The target is a bacterial type IV restriction endonuclease (Mrr) domain-containing protein.

Target sequence: MNDTSLKHGKRIEENIVSSLRLAGFYLRTGGDLDHNHKIDFAIHINKQLVGVQCSLKKNAVKARAAKICALDVVPRFIYLHVGVGFFTDYKKEYGSELYRIFNWIIGKYSRHQALMLSICRRGLRVDVI

Starting binder: MKRIDLNPGLIERAEIDEDGNVFLYAKGYGFSPEDDDEPPKDPAKFLRSMADALEKLDKKLAQ

All structures and binding effects described here are computed, and none has been measured.

What happens when the binder receives Gly30Arg/Leu57Val, where loop residue Gly30 has no steady contact and helix residue Leu57 rests on the target's Trp104? Predicted affinity is about the same, so the starting design remains the running best. Arg30 finds no lasting partner and Val57 only grazes Trp104. The binder's Val22 now meets that ring, which may compensate.

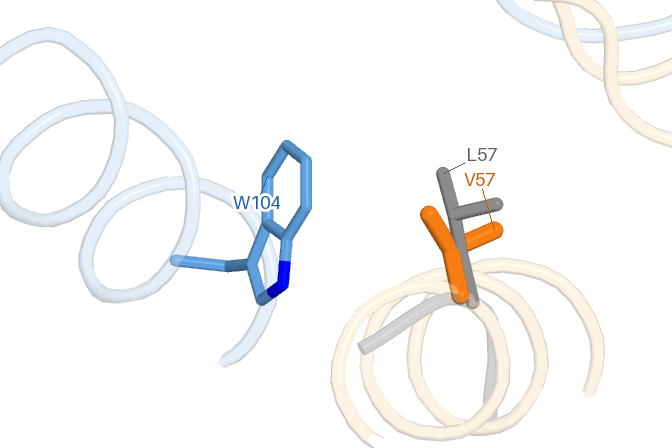
Leu57Val beside the target's Trp104, with the old side chain gray, the new one orange and target residues blue, as in all close-ups. These views use one predicted model apiece and draw its polar contacts as dashes; the text follows the consensus of the predictions, so the two can differ.

How does Glu34Asp/Met50Leu fare, with Glu34 lacking a steady partner in the loop and Met50 reaching from the helix to the target's Ile119, Gly123 and Leu124? The modelled interaction gets stronger, and both edits enter the running best. Leu50 trades Ile119 for Ile101, while Asp34 brushes the target's Arg122. The binder's Asp37 leaves the target's Val84 and forms a salt bridge with Arg122. Hydrophobic fit or charge pairing could be responsible, as neither edit is isolated.

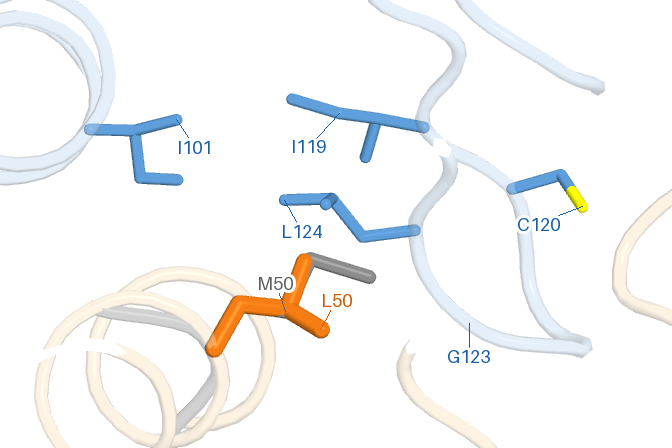
Met50Leu with the target's Ile101, Ile119, Cys120, Gly123 and Leu124.

What does Tyr29Glu do to a loop position that lies against the target's Arg121 and Arg122? It is predicted to stabilize the complex and is carried forward. Glu29 holds no steady contact, but the binder's Phe31 now meets Arg122 and its Asp34 reaches the target's Lys58. The loop may settle better without the tyrosine, and extra negative charge plausibly suits these basic surroundings.

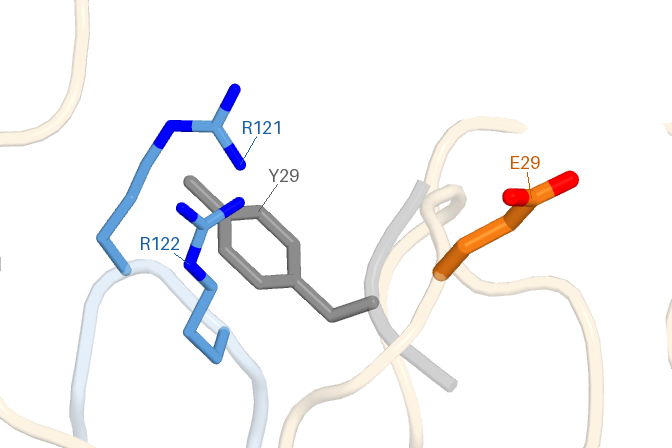
Tyr29Glu near the target's Arg121 and Arg122.

What follows from Asn21Asp, at a strand residue that touches the target's Asp127 and hydrogen-bonds to the backbone of its Val128? Computed binding hardly moves, and the running best stands. Asp21 loses the hydrogen bond and puts a like charge beside Asp127. Both would usually cost something, so the contacts leave this tolerance unexplained.

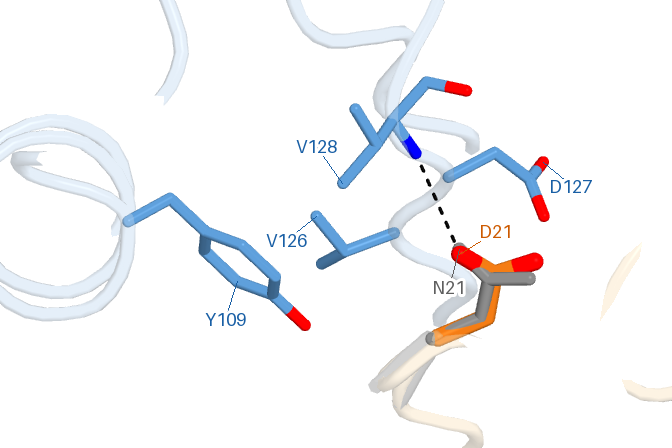
Asn21Asp with the target's Tyr109, Val126, Asp127 and Val128.

Val22 pairs backbone to backbone with the target's Val126, and Glu38 touches the target's Arg121 while forming a salt bridge with Arg122, so what comes of Val22Leu/Glu38Ala? Predicted affinity stays level, and neither edit is kept. Leu22 preserves the pairing and adds packing on Trp104 and Val126, while Ala38 retains only the Arg121 contact. The changes may cancel, or both may matter little.

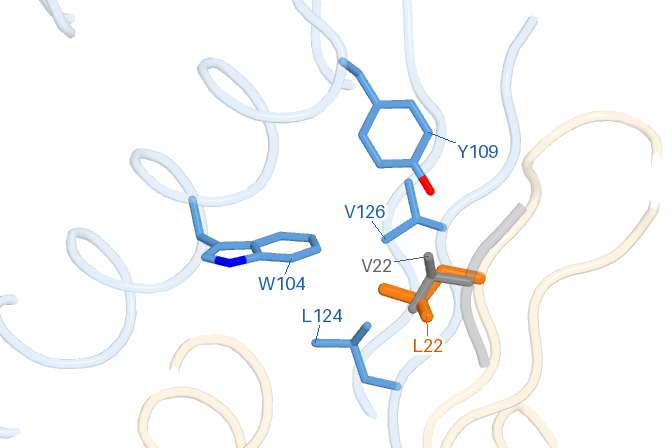
Val22Leu with the target's Trp104, Tyr109, Leu124 and Val126.

And Asp35Glu/Glu38Ala, which combines that same edit of the arginine-facing Glu38 with one at a loop residue grazing the target's Cys120 and Arg122? The modelled interaction is essentially unchanged, as is the running best. Glu35 remains marginal, and Ala38 again gives up the salt bridge. That bridge seems dispensable, perhaps because the binder's Asp37 also pairs with Arg122.

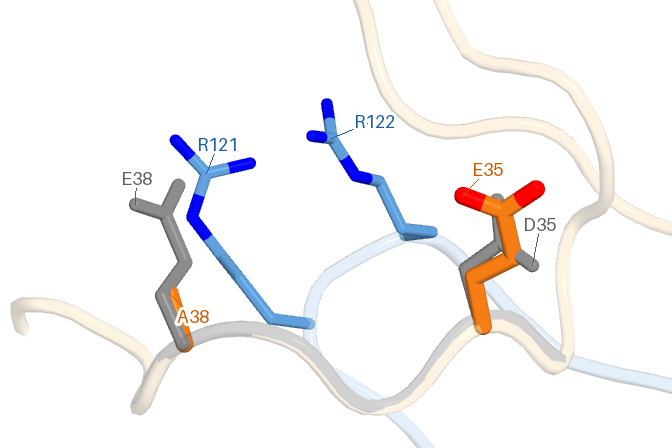
Glu38Ala and Asp35Glu near the target's Arg121 and Arg122.

What is the effect of Asp58Ile, at a helix position that forms a salt bridge with the target's Lys108? Computed binding goes down, and the edit is dropped. Ile58 lies against Trp104 and Lys108 but cannot pair with a charge. The binder's Leu54 also loses its backbone hydrogen bond to Trp104, and Leu57 leaves the ring. The new packing apparently fails to repay these combined losses.

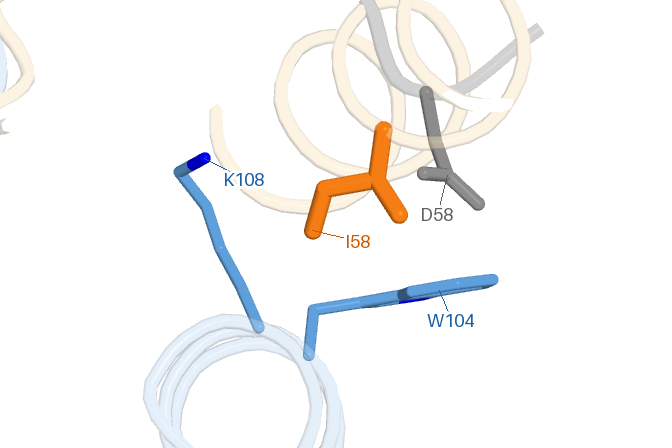
Asp58Ile with the target's Trp104 and Lys108.

Ala26, in the strand, touches the target's Arg122 and shares a backbone hydrogen bond with it, so how does Ala26Asp turn out? This design is expected to be a weaker binder and is set aside. Asp26 keeps both contacts and even adds a salt bridge to Arg122. The contacts do not explain the decline, though aspartate is generally a poor strand former.

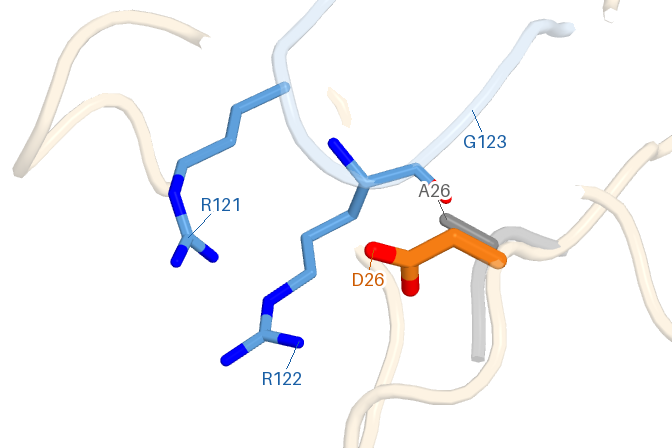
Ala26Asp with the target's Arg121, Arg122 and Gly123.

What about Glu38Tyr/Leu50Ile, where Glu38 engages the target's Arg121 and Arg122, and Leu50 sits against its Ile101, Gly123 and Leu124? Predicted affinity is lower, so the running best holds. Tyr38 hydrogen-bonds to Arg121 but loses the salt bridge, and Ile50 no longer touches Gly123. The binder's Phe31, Pro33 and Asp34 also lose packing. A disturbed loop may be the cause, with either edit possibly contributing.

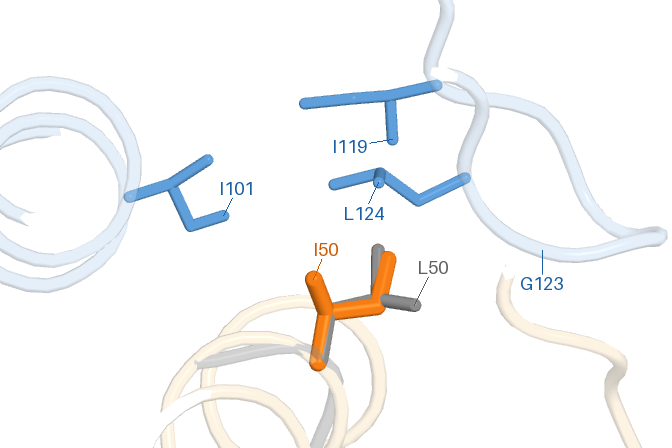
Leu50Ile with the target's Ile101, Ile119, Gly123 and Leu124.

What does Phe23Leu change, at a strand position lying against the target's Arg125? The round leaves computed binding about where it was, and the edit is not adopted. Leu23 touches the same arginine, suggesting that an aliphatic side chain serves here as well as a ring.

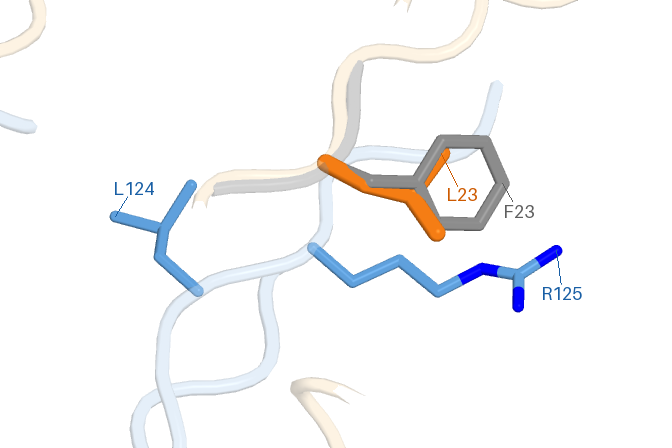
Phe23Leu with the target's Leu124 and Arg125.

The binder's Leu24 meets the target's Leu124 through both packing and backbone hydrogen bonding, so what happens with Leu24Asn? The modelled interaction gets far weaker, and the edit is discarded. Asn24 has no steady contact and the binder shifts, losing the hydrogen bonds from Asn21 and Ala26 as Phe31 moves onto the target's strand. The leucine probably provides a hydrophobic anchor for the strand pairing that a small polar residue cannot.

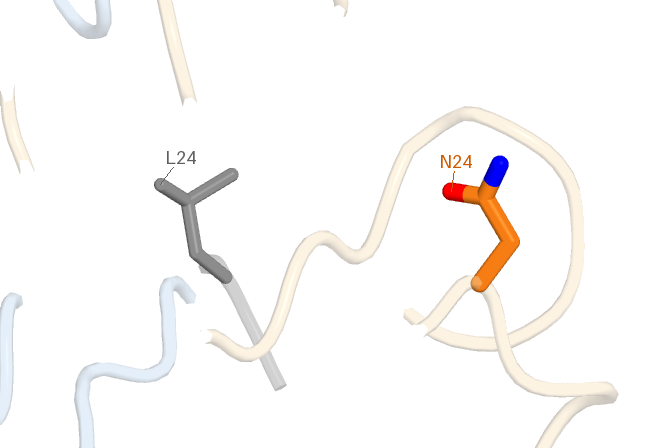
Leu24Asn, with the old binder laid onto the new pose and no target residue near enough to draw.

How does Asp35Lys/Leu50Met fare, given that Asp35 skims the target's Cys120 and Arg122 while Leu50 contacts its Ile101, Gly123 and Leu124? The pair is predicted to destabilize the complex and is left behind. Lys35 brings positive charge against Arg122, which loses the binder's Phe31 but gains a salt bridge from Glu29. Met50 returns from Ile101 to Ile119. Repulsion, poorer helix packing or both could explain the result.

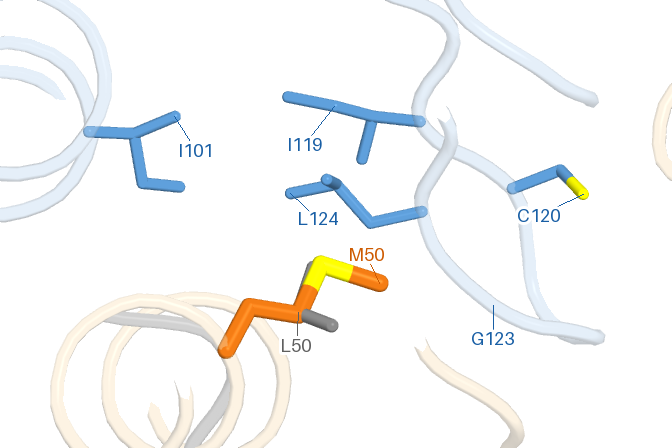
Leu50Met with the target's Ile101, Ile119, Cys120, Gly123 and Leu124.

What comes of Leu50Phe/Asp52Gln, which alters that same hydrophobic position along with a helix residue salt-bridged to the target's Arg100? Predicted affinity shows no clear change, and the running best is retained. Phe50 contacts Ile119, Gly123 and Leu124, while Gln52 scarcely reaches Arg100. Unless the edits offset each other, position 50 has room for a ring, and neither its Ile101 contact nor this salt bridge is essential.

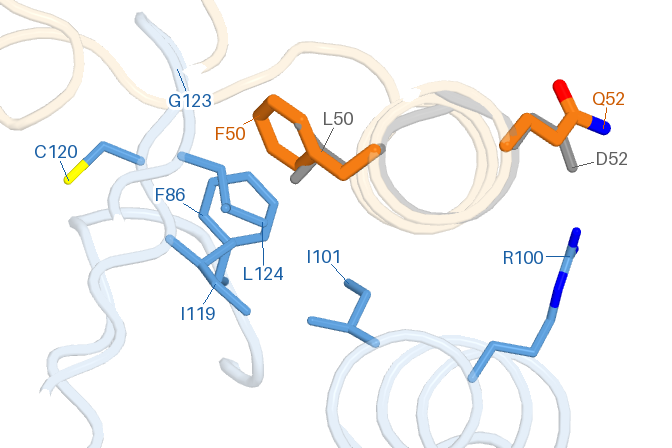
Leu50Phe and Asp52Gln with the target's Phe86, Arg100, Ile101, Ile119, Cys120, Gly123 and Leu124.

Ala51 faces the target's Arg100 from the helix, so what does Ala51Met do? Computed binding goes down, and alanine stays. Met51 reaches Ile101 and Trp104 as well, but the binder's Leu54 loses its hydrogen bond to Trp104, Leu57 slips off the ring, and Asp34 loses packing on the target's Lys58. The longer side chain probably crowds a close fit between the helices.

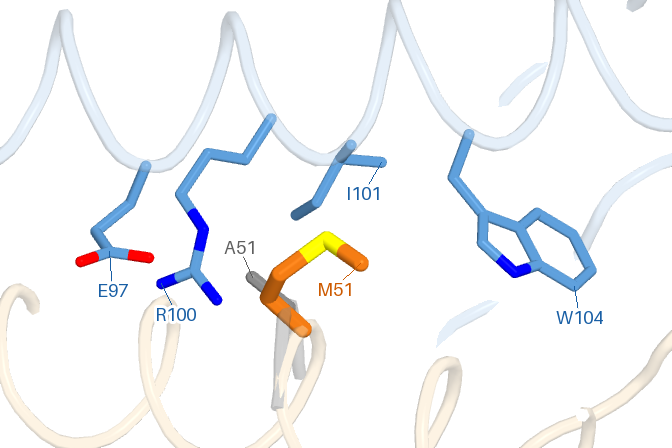
Ala51Met with the target's Glu97, Arg100, Ile101 and Trp104.

What happens with Val22Ala, at the strand residue whose backbone pairs with the target's Val126? The design is expected to bind about as well as the running best, which it does not replace. Ala22 keeps the pairing. With leucine also tolerated, the backbone seems to matter more here than side-chain size.

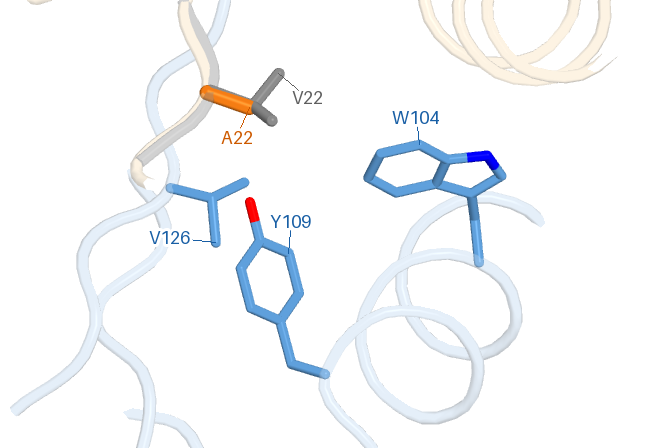
Val22Ala with the target's Trp104, Tyr109 and Val126.

How does Glu55Asn turn out, where the helix makes another salt bridge to the target's Arg100? The modelled interaction holds steady, and the edit is not taken up. Asn55 makes only glancing contact with Arg100 and Trp104. The binder's Asp52 may satisfy the arginine well enough alone.

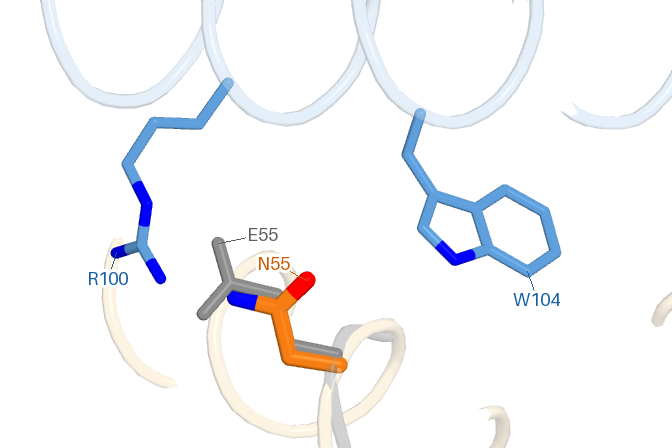
Glu55Asn with the target's Arg100 and Trp104.

What about Phe31Tyr/Leu54Val, where Phe31 rests on the target's Arg122, and Leu54 touches its Ile101 and Trp104 with a backbone hydrogen bond to the latter? Predicted affinity is little changed, so the running best continues. Tyr31 stays on Arg122, while Val54 keeps only its Trp104 packing. The binder's Leu57 contact and Asp58 salt bridge also go. Val22 moves against Trp104 and may compensate, but the contacts do not fully explain the outcome.

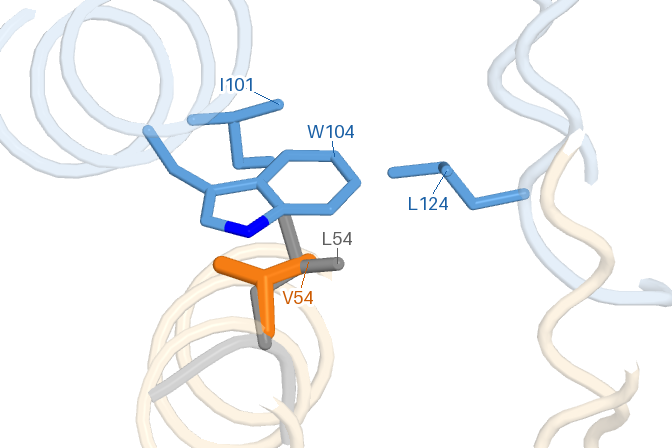
Leu54Val with the target's Ile101, Trp104 and Leu124.

What does Phe23Tyr do to the ring that lies on the target's Arg125? Computed binding is much the same, and phenylalanine remains. Tyr23 keeps the contact, and its hydroxyl finds no new partner. As with leucine, a sizeable side chain along the arginine appears sufficient.

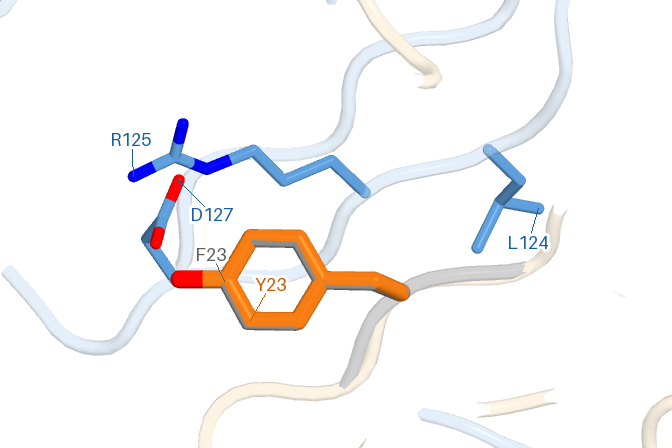
Phe23Tyr with the target's Leu124, Arg125 and Asp127.

Pro40 sits in the loop against the target's Gly85 and Phe86, and Leu57 against its Trp104, so what follows from Pro40Leu/Leu57Ile? The modelled interaction gets weaker, and neither edit is kept. Both positions retain their contacts and Leu40 adds Arg121, but the binder's Pro33 loses packing on Gly123 and Asp34 loses its salt bridge to Lys58. Removing the proline may loosen the loop, though Ile57 cannot be ruled out.

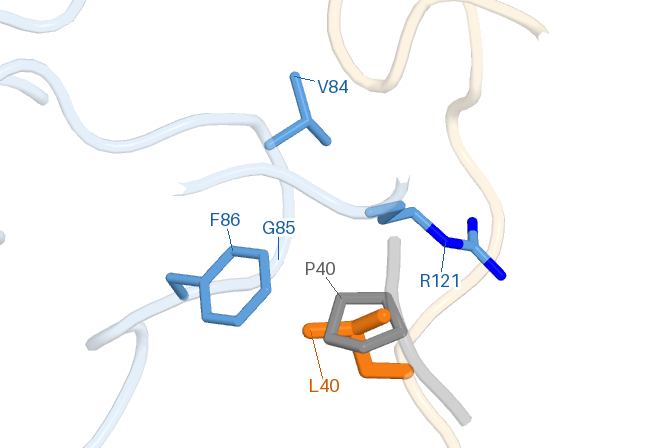
Pro40Leu with the target's Val84, Gly85, Phe86 and Arg121.

The best design overall carries Tyr29Glu/Glu34Asp/Met50Leu and is expected to be a far stronger binder than the start, with a confidently predicted interface.

Final binder: MKRIDLNPGLIERAEIDEDGNVFLYAKGEGFSPDDDDEPPKDPAKFLRSLADALEKLDKKLAQ

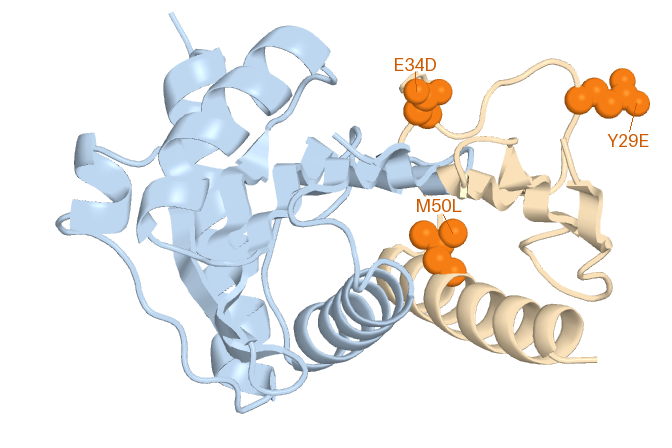
The whole final complex, with the target pale blue, the binder pale orange and side chains that differ from the start as orange spheres.

So what does this target want from a binder? The predictions favor a strand whose positions 22, 24 and 26 pair with the target's Val126, Leu124 and Arg122, with hydrophobic leucine at 24 and alanine rather than aspartate at 26. Positions 22 and 23 are more forgiving.

In the helix, they favor leucine or possibly phenylalanine at 50, a small residue at 51 and aspartate at 58, facing the target's Lys108. The binder's Phe46 and Leu47, never edited, cover a hydrophobic patch around the target's Phe86. In the loop, the favored pattern is acidic, with Glu29, Asp34 and Asp37 near the target's basic residues, alongside Pro40.

The predictions argue against a polar residue at 24, bulk at 51, a hydrophobic replacement at 58 and, less certainly, positive charge at 35. Added contacts help little if they disturb the surrounding fit.